Nanobody edits against a ribosomal L7Ae/L30e/S12e/Gadd45 family protein

The nanobody covers a surface made of an exposed β-strand, the helices on either side of it and nearby loops. This surface, a mix of hydrophobic and charged side chains, belongs to a ribosomal L7Ae/L30e/S12e/Gadd45 family protein from Erysipelotrichaceae. All structures and outcomes here are computed predictions, with no binding measured.

Target sequence: MDRWQSTLGLAMRARKVVMGDALLKCIQKGQACLVILADDCGENQRKKITDKCAFYHVPLMRVESGAMIDAAVGKSNRKAAAIIDQGFAKTIQSYMKG

Starting nanobody: EVQLVESGGGLVQPGGSLRLSCAASGRTLSDYATAWFRQAPGQEREFVAGISGSGGTTLYADSVRGRFTNSRDNSKNTLYLQMNSLRAEDTAVYYCAAVYGAFKYGLSSGSSYDYWGQGTLVTVSS

This is the structural model for those sequences.
Amino acid sequence: MDRWQSTLGLAMRARKVVMGDALLKCIQKGQACLVILADDCGENQRKKITDKCAFYHVPLMRVESGAMIDAAVGKSNRKAAAIIDQGFAKTIQSYMKG
Amino acid sequence: EVQLVESGGGLVQPGGSLRLSCAASGRTLSDYATAWFRQAPGQEREFVAGISGSGGTTLYADSVRGRFTNSRDNSKNTLYLQMNSLRAEDTAVYYCAAVYGAFKYGLSSGSSYDYWGQGTLVTVSS
């Protein structure tokens, strides 16, 4: 499991991750410091999330599949996650960049 | 919304060079991952080169590595693809594509990109 996934798991256990129906509102409220979006997310939902991130200037990082998110948070069928803590968000971004 | 317009395609002899441009409007490309794809007749669209949104990292398909140079001029909101040592198998319609966000590695799947240009034809023939 990659280091960004381990960090997402820690953030999840610290209750700093928002998923599911609350995710778009989290972005709108300015709470999201980073959104992780799976490339295999449904086209309609993927566009909604990307448009919201672009509008509210929330950093968005793409990952290959929802399975990578599932593995990190111990869930199934998760295609997106918002990190609401700047420390975790910056750490994850550092592992995704070169 | 992002609108993309390619230009610079044409007829060129083998061994020649062309420079393709992709002008973007609506949004600045600095927050977007961008890529060039191409499609030859009877073939699936294939990845040529990409730039990640956050780091400026460039990836190349093996078939073009060393011959093509992908770049971006943020002041002009324009992507460029410098194509050198062109071969007959480079004949294709070339498309630029963009999507908001950053990728650790370049994405080679066309389904990952939200915005597409209409394409510019490059023909490499004697």
């Amino acid at each position: 499991m990659d280091r960004w996934q381990s960090t997402l798991g820690l953030a999840m256990r610290a209750r700093k991750v928002v998923m599911g129906d609350a995710l778009l509102k989290c972005i709108q409220k300015g709470q999201a410091c980073l959104v992780i979006l799976a490339d295999d997310c449904g086209e309609n939902q993927r566009k909604k999330i990307t448009d919201k991130c672009a509008f509210y200037h929330v950093p968005l990082m793409r990952v290959e599949s929802g399975a990578m998110i599932d593995a990190a948070v111990g869930k199934s069928n998760r295609k997106a996650a918002a990190i609401i803590d700047q420390g975790f968000a910056k750490t994850i971004q550092s592992y995704m960049k070169g | 919304e992002v609108q993309l317009v390619e230009s610079g395609g044409g007829l060129v002899q083998p061994g020649g060079s062309l420079r393709l441009s992709c002008a973007a409007s609506g949004r600045t490309l600095s927050d977007y991952a961008t890529a060039w794809f191409r499609q030859a007749p009877g073939q699936e669209r294939e990845f040529v080169a990409g730039i990640s949104g956050s780091g400026g990292t460039t990836l190349y398909a093996d078939s073009v590595r060393g011959r093509f140079t992908n770049s971006r001029d943020n002041s002009k909101n324009t992507l460029y693809l410098q194509m050198n040592s062109l071969r007959a198998e480079d004949t294709a319609v070339y498309y630029c594509a963009a999507v908001y966000g950053a990728f650790k590695y370049g994405l080679s799947s066309g389904s990952s990109y939200d915005y597409w240009g209409q394409g510019t034809l490059v023909t490499v023939s004697s």

The starting design engages the target mainly through CDR3, whose backbone pairs with the strand at target L60 and R62. Numbering is sequential along each chain and follows no antibody scheme. Edited positions always belong to the binder, and the residues they touch belong to the target. Each mutant is made from the best design so far and compared with it.

1. The edits are R to N at position 27 and Y to M at position 100. R27, in CDR1, grazes A54, while Y100, in CDR3, rests against C53, A54 and L60 and hydrogen-bonds to the V58 backbone. Predicted affinity decreases sharply, and the mutant is dropped. No reliable pose emerges, possibly because methionine supplies neither the ring nor the hydroxyl of tyrosine.

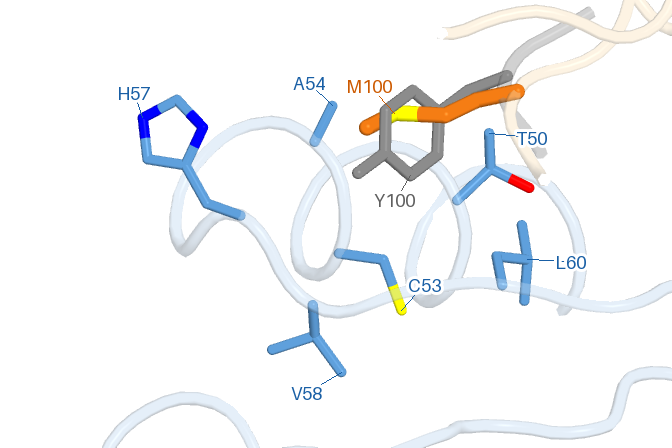
Y to M at position 100 near target C53, A54, V58 and L60, with the old side chain gray, the new one orange and target residues blue. Each close-up shows one of several predicted models, with close polar atoms joined by dashes; some don't hold up in repeat predictions, and the text doesn't count them.

2. This mutant changes Y to I at position 100, F to W at position 103 and L to Y at position 107. Y100 bridges helix and strand, F103 lies against R62, and L107 brushes D39. It is predicted to bind far worse and is discarded. Its placement is uncertain, and either the missing tyrosine or the added bulk could be responsible.

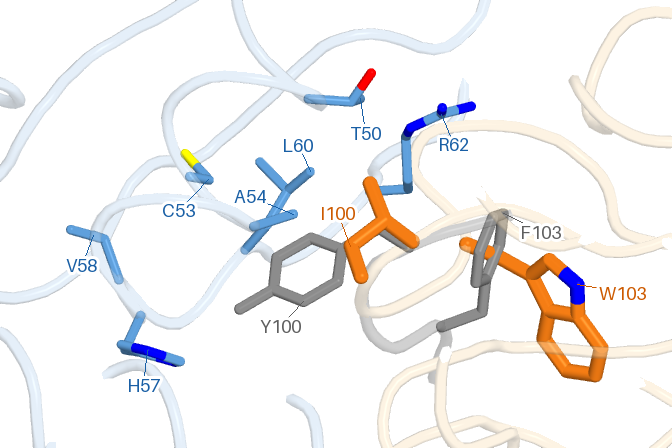
Y to I at position 100 and F to W at position 103, overlaid on the earlier pose near target A54, L60 and R62.

3. G to F at position 101 accompanies F to D at position 103. The glycine just reaches L60, and the phenylalanine leans on R62. The pair is expected to reduce affinity greatly and is not kept. Without a dependable pose, crowding at 101 and lost packing at 103 remain conjectures.

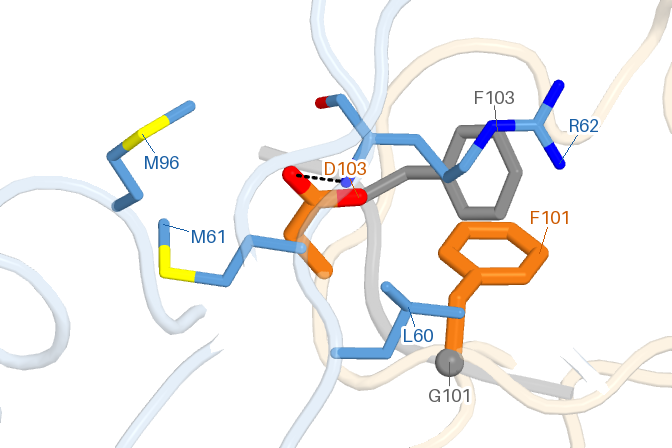
G to F at position 101 and F to D at position 103 beside target L60, M61 and R62.

4. Here the edits are K to N at position 104 and S to Q at position 111. K104 contacts M96 and hydrogen-bonds to the Y95 backbone, while the S111 backbone bonds to R46. The mutant is less likely to bind, by the model, and is set aside. The M96 and R46 contacts persist, so losing the Y95 bond may contribute.

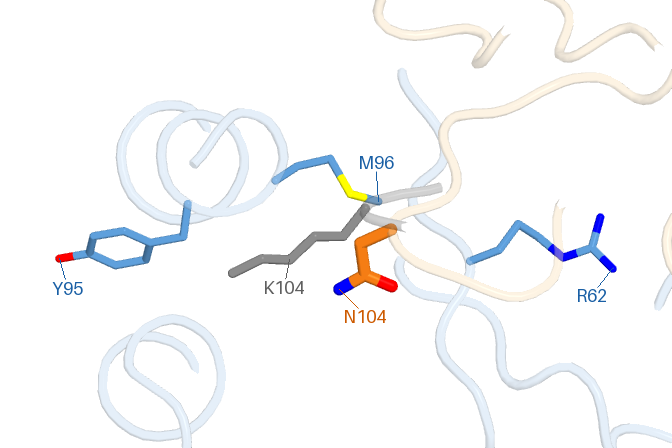
K to N at position 104 with target R62, Y95 and M96.

5. L to R at position 107 and S to D at position 111 replace a leucine that skims D39 and a serine whose backbone bonds to R46. Predicted affinity is essentially unchanged, and neither edit is retained. R107 forms salt bridges with D39 and E64, while D111 loses the R46 bond. Gain and loss may cancel.

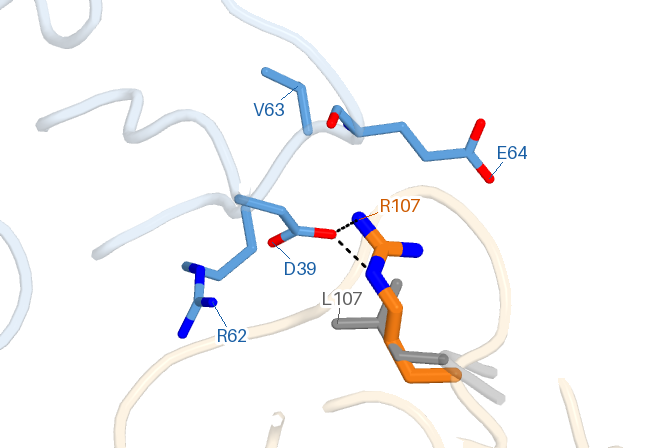
L to R at position 107 near target D39 and E64.

6. Y to S at position 100 comes with S to T at position 112. Y100 covers C53, A54 and L60, and S112 hydrogen-bonds to D39. These edits are predicted to diminish binding severely and are dropped. The model finds no convincing pose; serine is probably too small to fill the tyrosine's place.

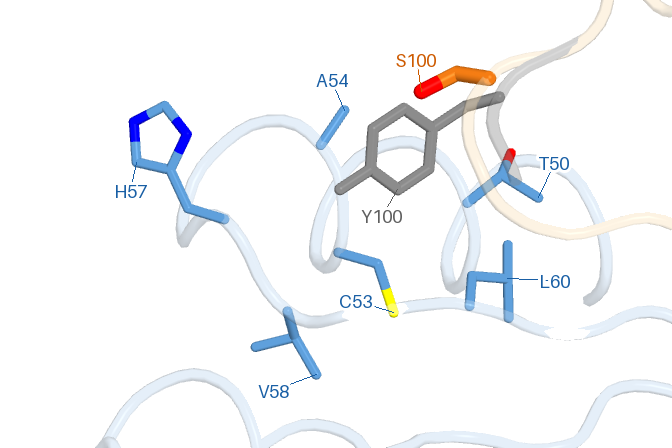
Y to S at position 100, overlaid on the earlier pose near target C53, A54 and L60.

7. The mutant carries Y to L at position 100 and L to T at position 107, replacing the tyrosine bonded to V58 and the leucine at the edge of D39. Predicted affinity decreases steeply, so it is rejected. Its pose is unresolved, suggesting that hydrophobicity alone may not suffice at 100.

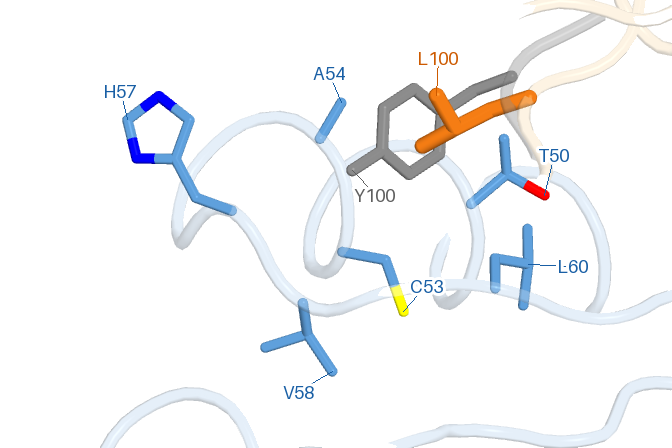
Y to L at position 100 among target C53, A54, V58 and L60.

8. S to Q at position 54 is paired with Y to V at position 100. S54, in CDR2, lightly touches K97, and Y100 sits on C53, A54 and L60. The mutant is predicted to bind much worse and is discarded. It cannot be placed reliably, and the repeated loss of Y100 is the likelier cause.

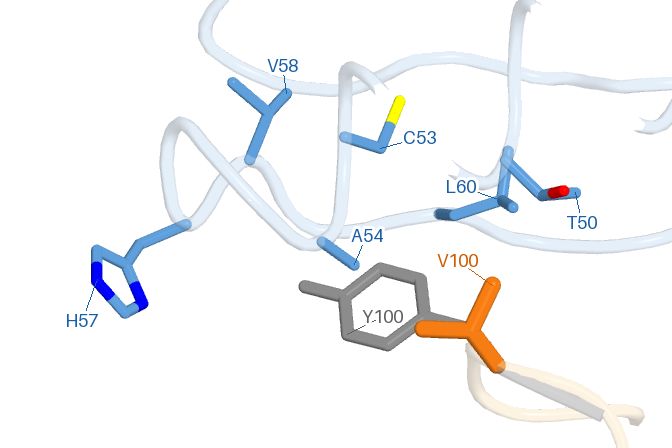
Y to V at position 100, overlaid on the earlier pose near target C53, A54 and L60.

9. The edits are G to A at position 101, F to L at position 103 and K to S at position 104. G101 grazes L60, F103 contacts R62, and K104 reaches Y95 and M96. Together they are predicted to boost binding, giving a new best design so far. A101 nestles against L60 and R62, L103 stays on R62, and S104 keeps M96 while bonding to the backbone of R62 instead of Y95. Binder Y100 gains packing against V58, though binder S111 loses its R46 bond. A closer fit along the strand may explain the gain, which cannot be assigned to one edit.

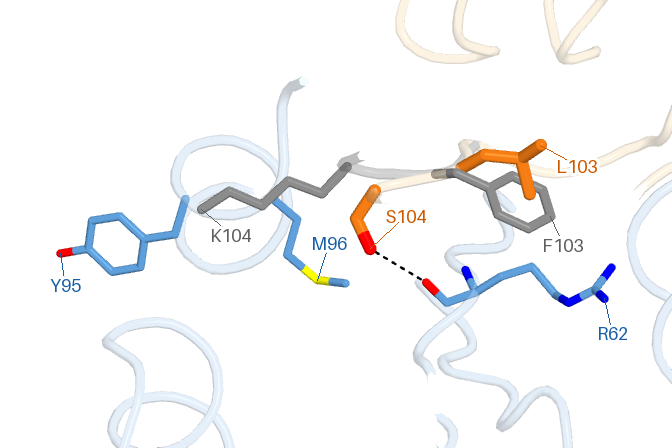
F to L at position 103 and K to S at position 104 with target R62, Y95 and M96.

10. A to L at position 102 joins S to H at position 112. A102 pairs backbone to backbone with L60 and R62, and S112 now only brushes R62. Predicted affinity increases, and both edits are carried forward. L102 preserves the pairing and adds packing against L60 and M61, while H112 hydrogen-bonds to D39. Unedited binder Y105 gains contacts with D39, R62 and the V63 backbone, so the benefit probably spreads across the loop.

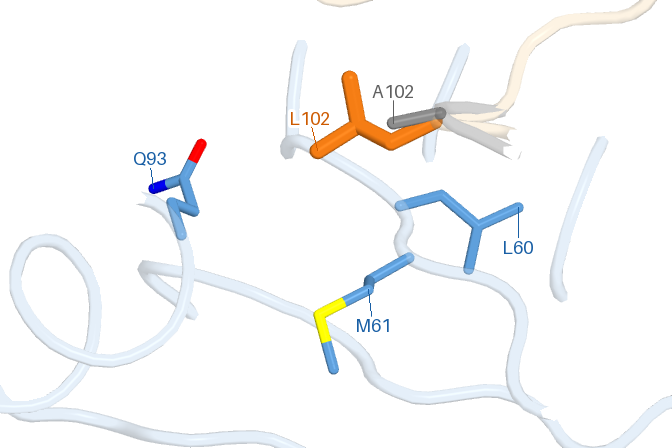
A to L at position 102 beside target L60, M61 and Q93.

11. This mutant has Y to F at position 32 and D to R at position 114. Y32, in CDR1, skims A54, and D114 forms a salt bridge with R46. It is far less likely to bind, by the model, and is dropped. F32 has no lasting contact, and R114 pairs with D51 but lies near K47. Repulsion between positive charges may outweigh the new salt bridge.

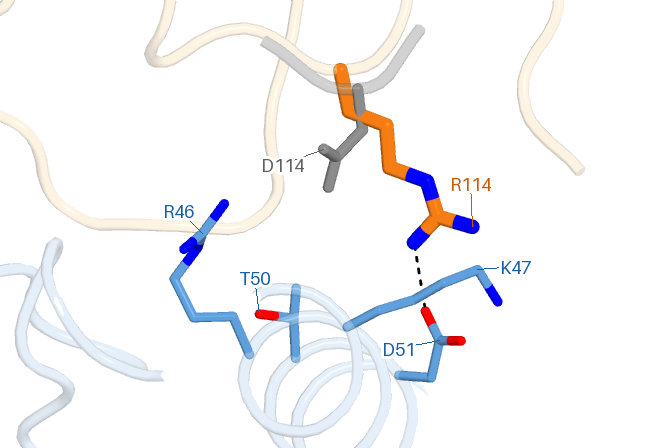
D to R at position 114 near target R46, K47 and D51.

12. Y to D at position 100 is combined with S to Y at position 104. Y100 lies against C53, A54, V58 and L60, and S104 against M96. The combination is expected to reduce affinity drastically and is not kept. No trustworthy pose results; burying a charge at 100 is probably costly, and tyrosine may crowd position 104.

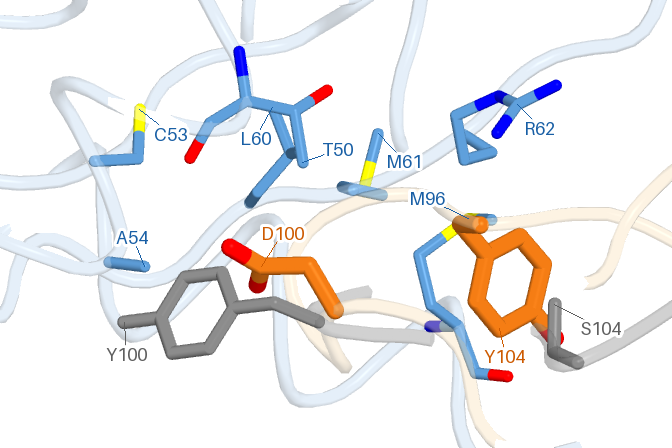
Y to D at position 100 and S to Y at position 104, overlaid on the earlier pose near target A54, L60 and M96.

13. The edits are R to L at position 27 and D to Y at position 114. R27 now bonds to the A54 backbone, and D114 pairs with R46. The mutant is predicted to bind about as well, leaving the best design so far in place. L27 makes no steady contact, while Y114 rests on K47 and T50. That packing may offset the lost polar contacts.

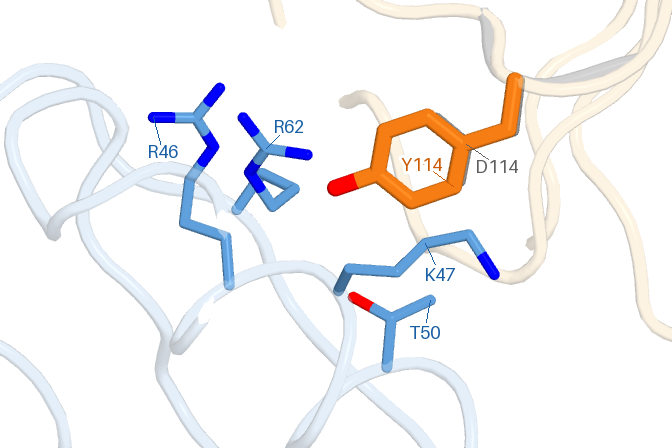
D to Y at position 114 near target R46, K47 and T50.

14. S to W at position 54 accompanies S to R at position 109. S54 now sits against K97, and S109 has no stable partner. The pair is expected to enhance affinity, and this becomes the best design so far. W54 spreads over L34, P59, L60, M61, Q93 and K97, whereas R109 only grazes D39 and E64. Covering this largely hydrophobic patch is a plausible reason, although the edits are not tested separately.

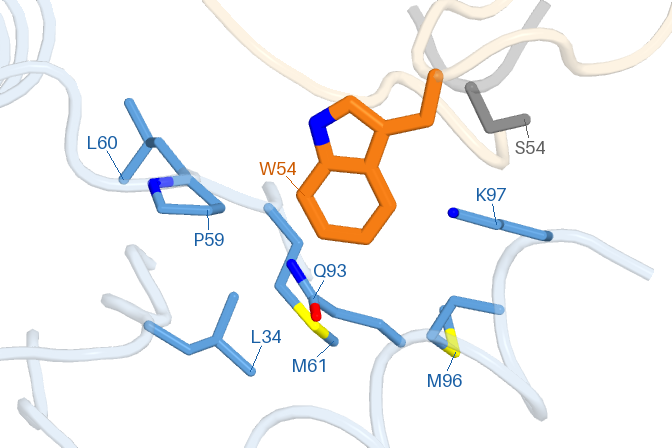
S to W at position 54 with target L34, P59, M61, Q93 and K97.

15. The mutant changes W to Q at position 54 and Y to D at position 105. W54 covers the patch around P59, while Y105 lies along D39, R62, V63 and E64, bonding to D39 and the V63 backbone. Predicted affinity decreases greatly, and the edits are discarded. The pose is indeterminate; lost aromatic packing and an acid placed near D39 and E64 could both matter.

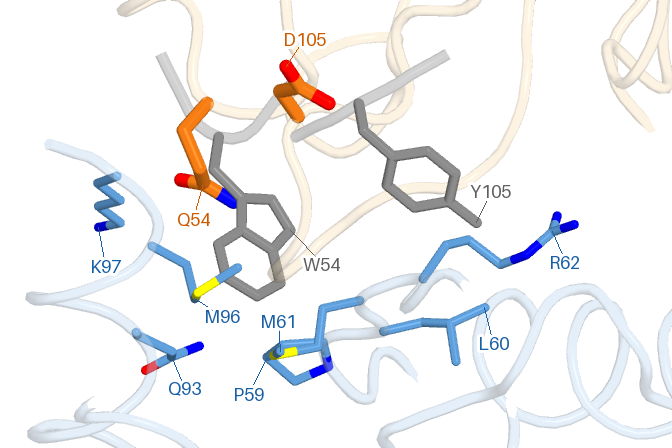
W to Q at position 54 and Y to D at position 105, overlaid on the earlier pose near target P59, M61 and R62.

16. Y to S at position 100 and D to N at position 114 replace the tyrosine between A54 and L60 and the acid paired with R46. The mutant is predicted to bind far worse and is dropped. It has no dependable pose. Since mutant 13 tolerates losing the salt bridge, suspicion falls mainly on position 100.

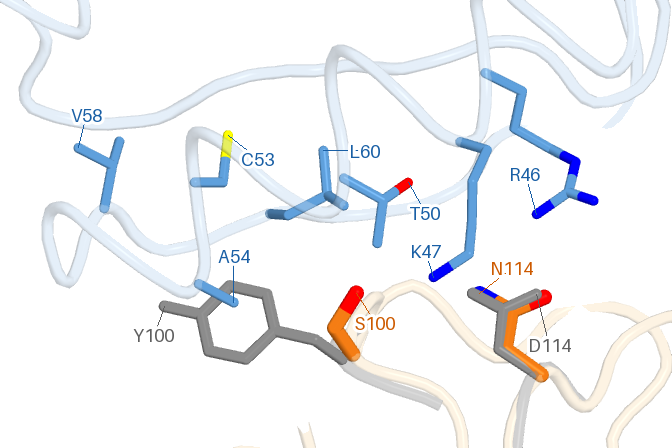
Y to S at position 100 and D to N at position 114, overlaid on the earlier pose near target R46, A54 and L60.

17. W to Y at position 54 comes with Y to S at position 100. Both original rings touch L60, with W54 extending to K97 and Y100 to C53. The edits are predicted to diminish binding heavily and are rejected. The binder cannot be placed with confidence, and because losing Y100 could account for that, the worth of tyrosine at 54 stays unknown.

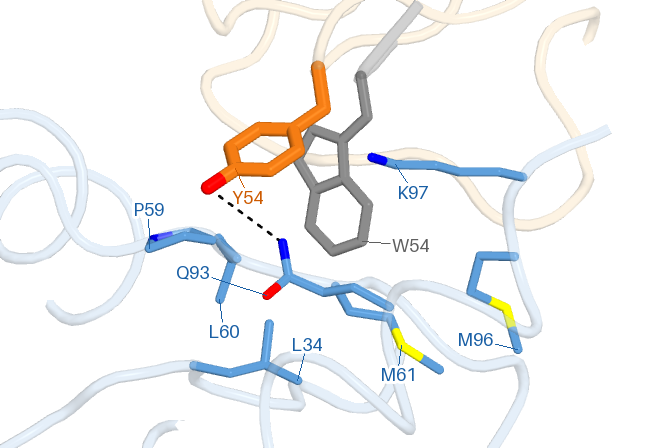
W to Y at position 54 near target L34, P59, M61 and K97.

18. The edits are Y to D at position 100, A to H at position 101 and Y to W at position 105. Y100 bonds to V58, A101 fits against L60 and R62, and Y105 bonds to D39 and V63. By the model, this mutant is much less likely to bind, and it is not kept. No reliable pose shows why, though a buried charge, crowding and lost hydroxyl groups are all candidates.

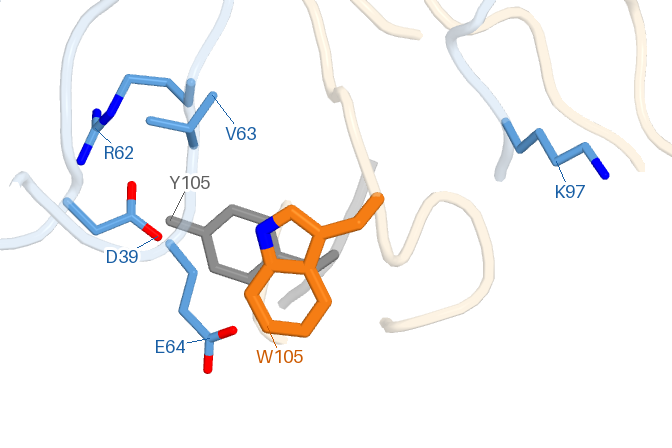
Y to W at position 105 beside target D39, R62, V63 and E64.

The overall best is mutant 14, which is predicted to bind far better than the start. It accumulates binder W54, A101, L102, L103, S104, R109 and H112, and its interface is modelled with confidence.

Final nanobody: EVQLVESGGGLVQPGGSLRLSCAASGRTLSDYATAWFRQAPGQEREFVAGISGWGGTTLYADSVRGRFTNSRDNSKNTLYLQMNSLRAEDTAVYYCAAVYALLSYGLSRGSHYDYWGQGTLVTVSS

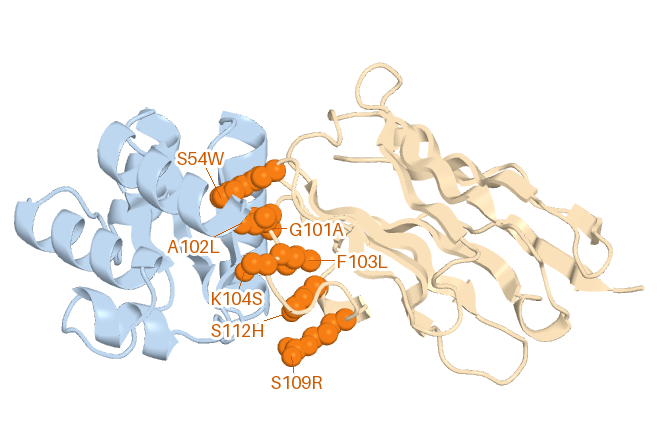
The final complex, with the target pale blue, the binder pale orange and side chains that differ from the start as orange spheres.

The predictions favor a CDR3 that pairs its backbone with target L60 and R62 and lines the strand with nonpolar side chains: a small alanine at binder position 101 and leucines at 102 and 103. They also favor aromatic residues around this core, with binder Y100 between helix and strand, Y105 beside target D39 and V63, and W54 over the patch around target P59 and M61. At the rim, binder H112 bonds to target D39 and binder Y115 to target K47, while position 114 accepts aspartate or tyrosine.

Above all, the predictions disfavor replacing binder Y100: every mutant lacking it fares far worse, although each carries other edits too. With less certainty, they argue against bulky residues at 101, aspartate at 103 or 105, and a positive charge at 114 beside target R46 and K47.